The target is a thioredoxin family protein from Archangiaceae, possibly a single domain of it.

Target sequence: MPGKVTVFDFYADWCPPCRKVDAHMFALLNARRDIAYRKLNVVSWDSPLAKRHLGQVENLPYLVVYGKDGKLVRTVKGFDLAALDAALAEGGAR

Starting binder sequence: LLHIKKADGVTIMVRILNDQEALVTIIDGKRTVKVIVKNNGREVVKLSKKKTVIAVMKGRVVMVTLKVGKRVYFLLAAEGVETEDPDQ

The predicted pose of the binder on its target:
């Protein structure tokens, strides 16, 4: 999304740390209006989504952050809110 | 814009009506429950002894929690948020 930092959040309902990301984003989305947040429900490791996008990924959550310039900032593998926040700050500056 | 979550036979739909209110619709079997959650508000809907829906709205964001026994599901609804369920 032009003018927005885009976060792709690959999650599953059986993933407790994924819910902690949701809680974090709940607070963050009130603080920032420049985030486009797309949540992608993996359902299972055998799903078409998991097979298509998560081949070598061993853990959820898996987050992919694109900056306002449309370019990849980083992927955040696993539960790491500090890395997510850093990626969002970098993406917002670009 | 309508945000939808389906889990454990429960369908939760959220429509943010304006900056102060959101409509939460809960479908559980043949039952349909509709509640309005207000900004800075919280609504609790007990569907059964082990099924509870909690909706919280702060600012322009709604978080709906569905508890079914020990299982917990979240739906985050806001402008700029999209959720995809790869239903095949």
């Amino acid at each position: 999304m032009p003018g927005k930092v885009t976060v792709f959040d690959f999650y599953a309902d059986w993933c407790p740390p994924c819910r902690k990301v949701d809680a974090h984003m709940f607070a963050l989305l009130n603080a920032r209006r420049d985030i486009a947040y797309r949540k992608l429900n993996v359902v299972s490791w055998d799903s078409p989504l998991a097979k298509r996008h998560l081949g070598q990924v061993e853990n959820l959550p898996y987050l992919v952050v694109y900056g306002k310039d449309g370019k990849l900032v980083r992927t955040v593998k696993g539960f790491d809110l500090a890395a997510l926040d850093a990626a969002l700050a970098e993406g917002g500056a670009r | 814009l309508l945000h939808i979550k389906k889990a454990d036979g429960v369908t939760i739909m959220v429509r943010i009506l304006n900056d102060q209110e959101a409509l939460v619709t809960i479908i559980d079997g043949k039952r349909t429950v509709k509640v309005i959650v207000k900004n800075n508000g919280r609504e609790v809907v007990k569907l059964s002894k082990k099924k509870t829906v909690i909706a919280v709205m702060k600012g322009r964001v709604v978080m709906v929690t569905l508890k079914v026994g020990k299982r917990v599901y979240f739906l985050l609804a806001a402008e700029g948020v999209e959720t995809e369920d790869p239903d095949q």

All structures and binding effects described here, however plausible, are computed rather than measured.

## Variant 1

Summary for R60D with E82V: a large predicted setback. In the starting binder, loop residue R60 hydrogen-bonds to the backbone of target L29 and R32, while strand residue E82 forms a salt bridge with target R38. Neither replacement could reproduce these side-chain bonds, but the variant cannot be placed reliably on the target.

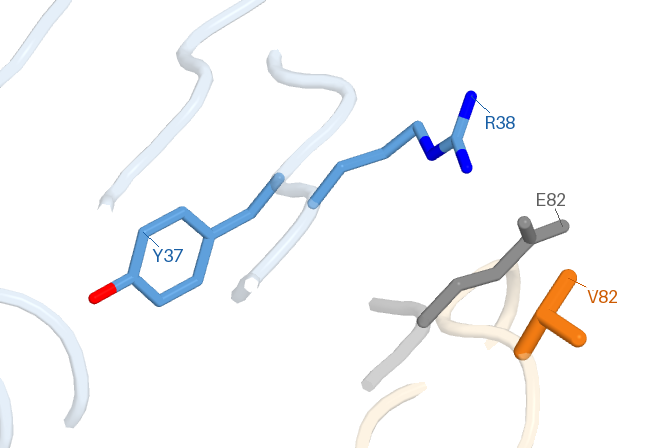
E82V overlaid on the earlier pose near target Y37 and R38, with the old side chain gray, the new one orange and target residues blue. Throughout, dashed lines are the polar contacts of just the one model drawn; the text counts only contacts that most of the models share.

## Variant 2

The binder carrying K5Y and Y73N is predicted to fall far short of the running best. Both original strand residues meet target D13, K5 through a salt bridge that tyrosine cannot form. With no dependable pose, neither change can be singled out.

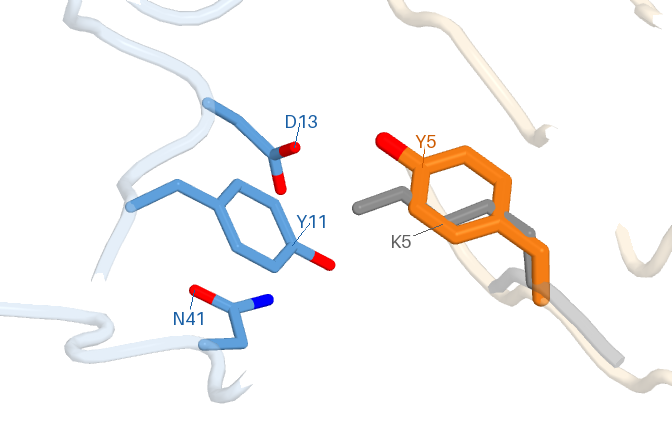
K5Y overlaid on the earlier pose near target Y11, D13 and N41.

## Variant 3

R60K with E82Q — predicted call: worse. Lysine keeps the charge of binder R60 but lacks its guanidinium group, and glutamine gives up the charge that pairs E82 with target R38. Either could matter, since the binding mode is unresolved.

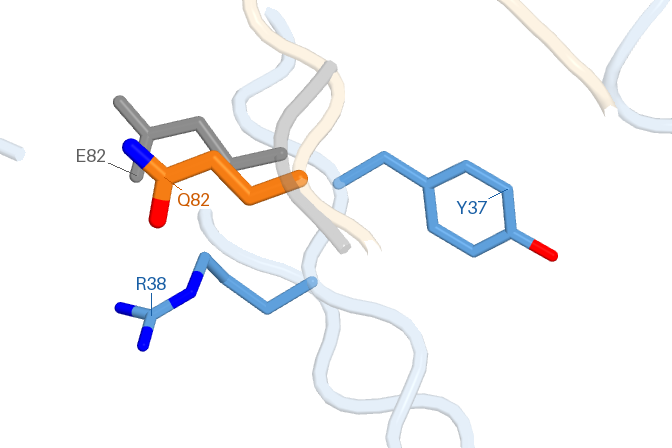
E82Q with target Y37 and R38.

## Variant 4

Summary for G80K: a large computed setback. Binder loop residue G80 makes a backbone hydrogen bond with target Y37. The variant yields no reliable pose, though a long, positive side chain may be unwelcome near target K4.

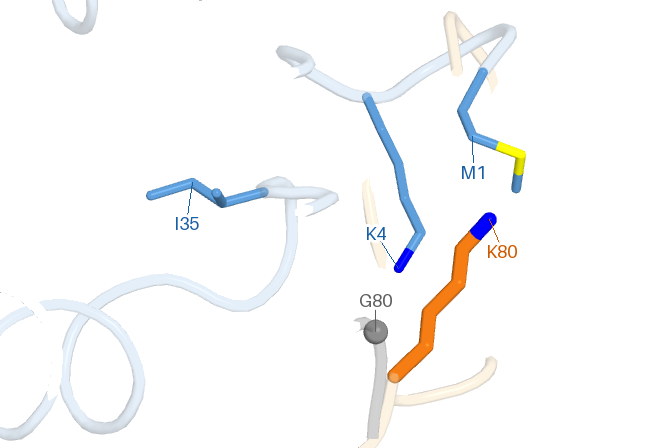
G80K overlaid on the earlier pose near target M1, K4 and I35.

## Variant 5

With R60G alone, the binder is expected to perform far below the running best. Glycine removes the side chain that reaches the target backbone and lies against target R33, and it may loosen the loop. No trustworthy pose emerges, but arginine appears useful despite the neighboring like charge.

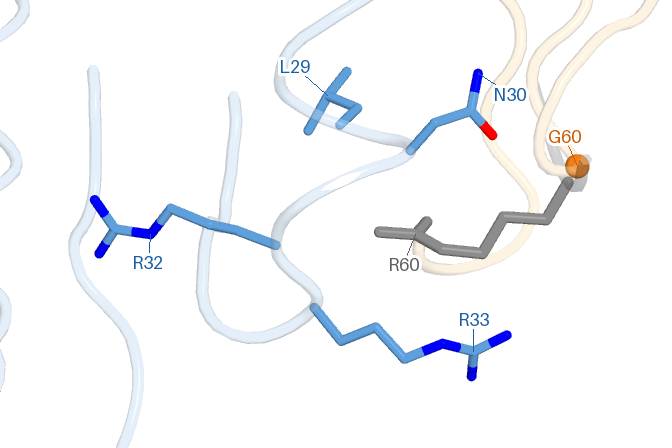
R60G overlaid on the earlier pose near target L29, N30, R32 and R33.

## Variant 6

V61F with E84D — predicted call: far worse. Binder V61 sits against helical target residues F26, L29 and N30, where phenylalanine may be too bulky. Aspartate also shortens the side chain that links binder E84 to target R38. The pose is uncertain, leaving the cause open.

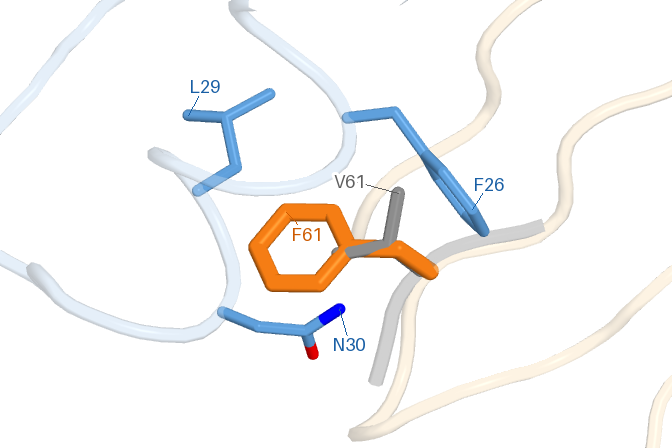
V61F overlaid on the earlier pose near target F26, L29 and N30.

## Variant 7

Summary for V72T: a neutral change in predicted binding. Both residues contact target R19 from a binder strand, suggesting that a similar shape suffices despite the added hydroxyl. V72 stays.

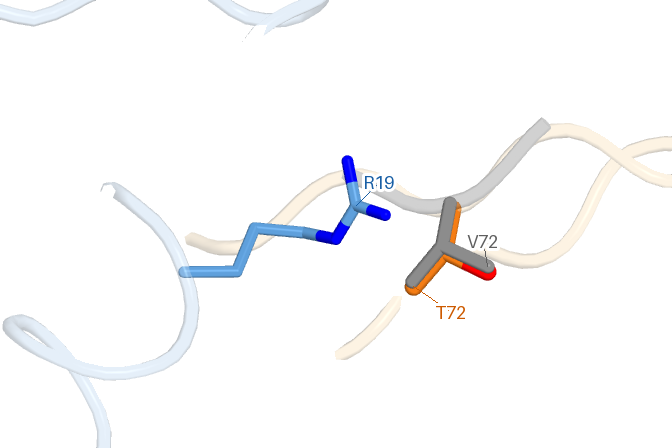
V72T with target R19.

## Variant 8

The binder carrying F74Q is predicted to outperform the running best, and replaces it. On a binder strand, F74 contacts target R19 and D22, whereas Q74 touches only R19. Binder K5 also loses its hydrogen bond to target Y11, and binder E84 its salt bridge to target R38. These losses do not explain the gain, though a polar amide may suit the charged patch better than an aromatic ring.

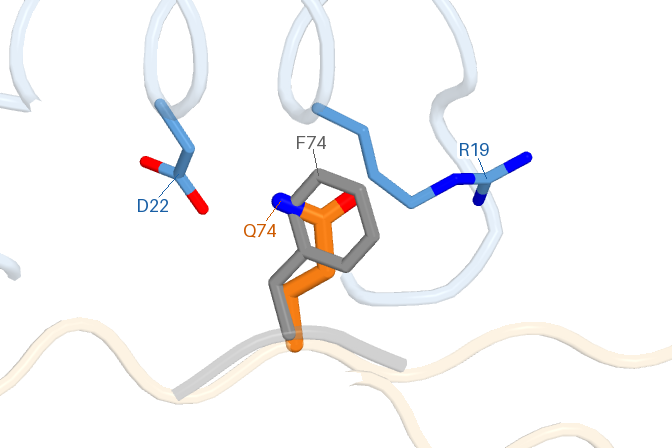
F74Q with target R19 and D22.

## Variant 9

Y73N with E82W — predicted call: worse. Binder N73 still touches target D13. W82 keeps the backbone bonds to target Y37 and K39 and rests against R38, but cannot form the salt bridge. Binder L76 also shifts from target Y37 toward D22 and M25. The lost charge pair is a plausible cause, although neither change is isolated.

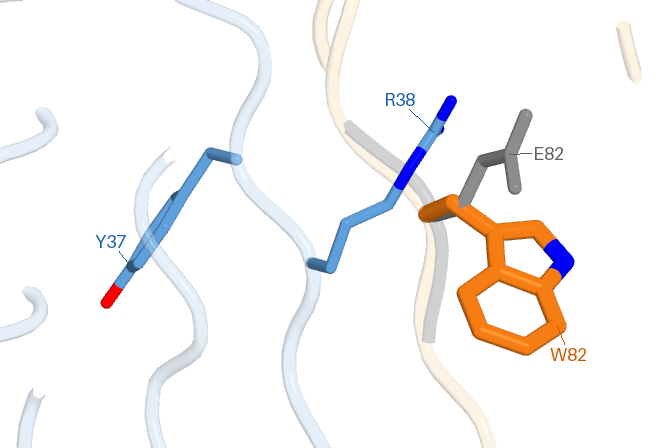
E82W with target Y37 and R38.

## Variant 10

Summary for G80N with D87E: a predicted improvement, and both are carried forward. Binder N80 retains the backbone bond to target Y37 and adds a hydrogen bond to the backbone of I35. Position 80 therefore accepts a side chain, and a short, neutral amide may fit where lysine does not. In the binder's tail, E87 touches target V43 as D87 did. The new bond could explain the gain, but the changes share the credit.

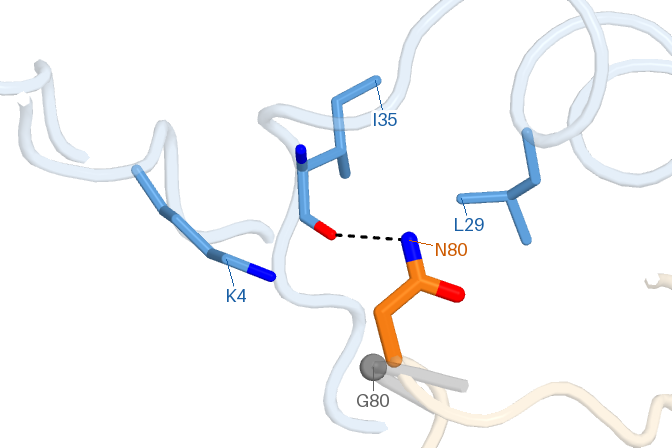
G80N with target K4, L29 and I35.

## Variant 11

With E84I, the binder roughly matches the running best in computed binding. Isoleucine preserves this strand position's backbone bonds to target K39 and N41 and its contact with L40, although binder M63 loses touch with target A23. The charge appears dispensable now that its salt bridge is gone. E84 is retained.

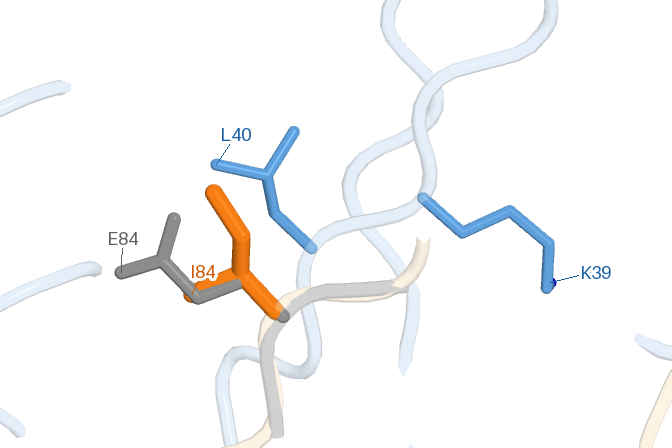
E84I with target K39 and L40.

## Variant 12

V56T with P86E — predicted call: far worse. Binder T56 still meets target F26. In the tail, however, P86 lies against target N41 and V43, while E86 only grazes S44. Binder M63 and T83 also lose contact with target A23 and Y11, respectively. The contacts point toward the tail, without clearing V56T.

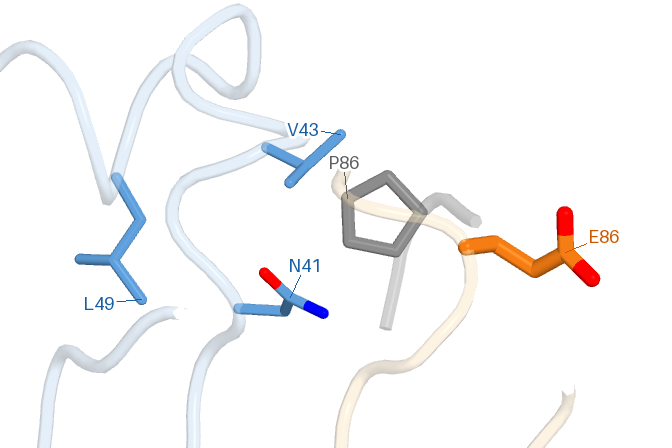
P86E with target N41, V43 and L49.

## Variant 13

Summary for E84I with D85Q: a large predicted setback. Binder D85 hydrogen-bonds to target N41, whereas Q85 merely brushes it and Y11. Binder position 84 loses its backbone bond to N41, and binder E87 and M63 leave target V43 and A23. Since E84I alone is neutral, D85Q is the likelier cause.

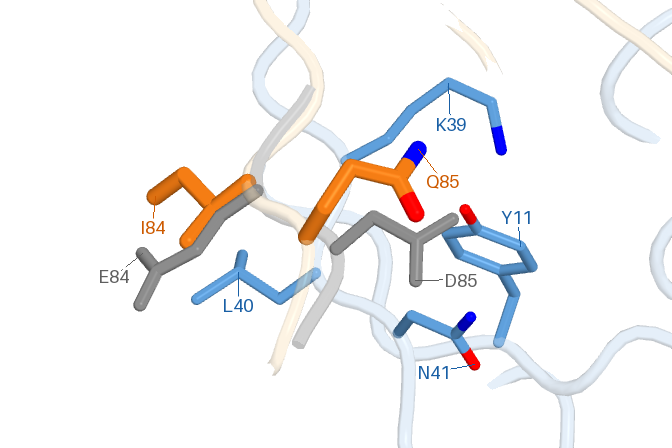
E84I and D85Q with target Y11, K39, L40 and N41.

## Variant 14

The binder carrying only P86E is expected to bind far less well than the running best. Glutamate makes no lasting contact in place of proline's with target N41 and V43, and binder E87 also leaves V43. This change can thus account for variant 12, perhaps because a flexible, charged residue cannot seat the tail as a rigid, nonpolar ring does.

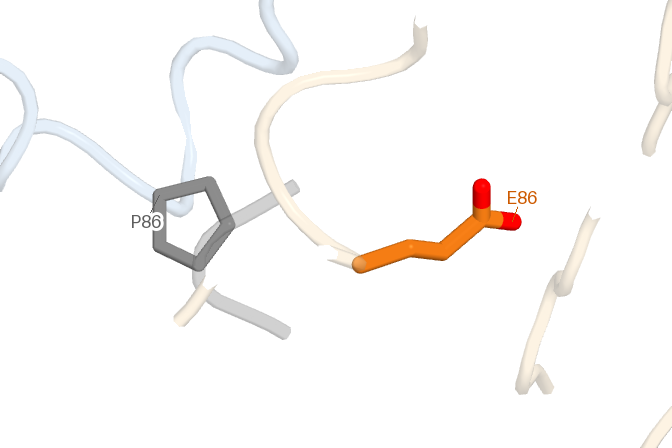
P86E with the old binder overlaid on the new pose and no target residue close enough to draw.

## Variant 15

R60A with P86N — predicted call: far worse. Binder A60 loses the backbone bond to target N30 and hardly reaches R33, while N86 finds no stable partner. Binder M63, E84 and E87 lose their contacts with target A23, L40 and V43, respectively. Both positions are sensitive in other variants, so both changes may contribute.

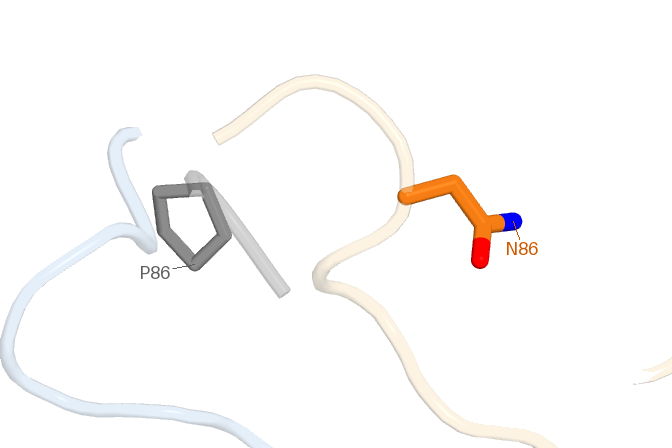
P86N with the old binder overlaid on the new pose and no target residue close enough to draw.

## Variant 16

Summary for M57G: no clear change in modelled binding. Either residue only skims target F26 from this binder strand. Binder Q74 gains a hydrogen bond to the backbone of target R19, while binder K58 loses its backbone bond to target N30, and these effects may cancel. M57 stays.

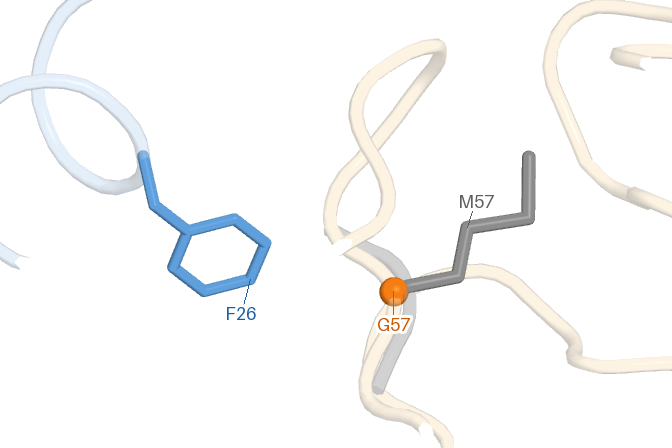
M57G with target F26.

## Variant 17

With D85Q alone, the binder is predicted to trail the running best by a wide margin. The hydrogen bond to target N41 disappears, Q85 makes no persistent contact, and binder E87 releases target V43. Aspartate's short reach and charge probably help anchor the tail, consistent with variant 13.

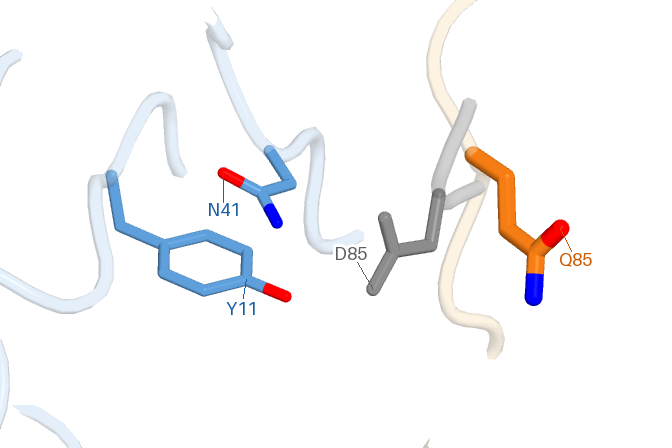
D85Q with target Y11 and N41.

## Variant 18

T83Q — predicted call: far worse. Binder T83 fits against target Y11 and K39. Glutamine trades that fit for a hydrogen bond to Y11, and binder K5 gains one too, but binder P86 and E87 both leave target V43. The new bonds seem a poor exchange for a compact, branched residue that favors strand geometry and may position the tail.

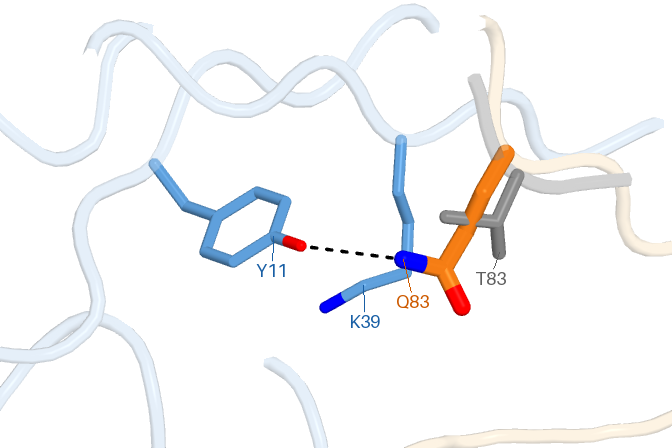
T83Q with target Y11 and K39.

## Variant 19

Summary for P86L: a predicted setback. Binder L86 contacts target F10, L40, N41 and V42 and forms a backbone bond with N41, but gives up V43, while binder M63 loses target A23. The broader contact does not explain the decline. Leucine costs less than glutamate, suggesting that nonpolar character helps but cannot replace proline's backbone constraint.

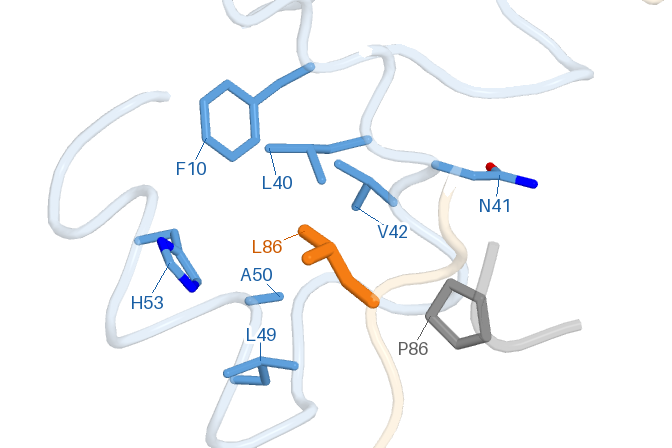
P86L with the old binder overlaid on the new pose, near target F10, L40, N41, V42, L49, A50 and H53.

## Final design

The best design is variant 10, which carries F74Q, G80N and D87E. It is predicted to bind far better than the starting binder, with a confidently modelled interface.

Final binder sequence: LLHIKKADGVTIMVRILNDQEALVTIIDGKRTVKVIVKNNGREVVKLSKKKTVIAVMKGRVVMVTLKVGKRVYQLLAAENVETEDPEQ

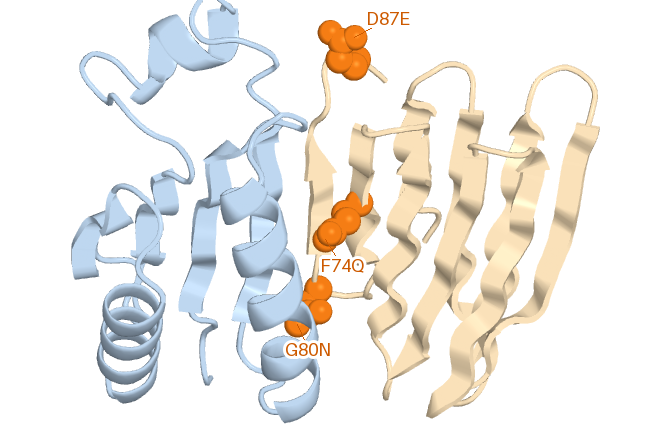
The final complex, with the target pale blue, the binder pale orange and side chains that differ from the start shown as orange spheres.

The predictions favor a binder that pairs its backbone with the target strand from Y37 to N41, using positions 80, 82 and 84. Along this stretch they favor a compact threonine at 83 and, less certainly, asparagine at 80 to reach target I35 and glutamate at 82 to pair with target R38. Position 84 accepts glutamate or isoleucine. In the tail, aspartate at 85 and proline at 86 appear to hold the binder against target N41 and V43, with E87 alongside.

On the target helix, binder V56, V61, M63 and L76 form a nonpolar surface around F26, although their individual contributions are untested. The predictions favor arginine at binder position 60, glutamine over phenylalanine at 74, and either valine or threonine at 72 beside target R19. Binder K5 supplies a salt bridge to target D13.

The predictions disfavor glycine at binder position 60, lysine at 80, glutamine at 83 or 85, and glutamate or leucine at 86. New contacts are not expected to help when they come at the cost of the tail's seat on the target.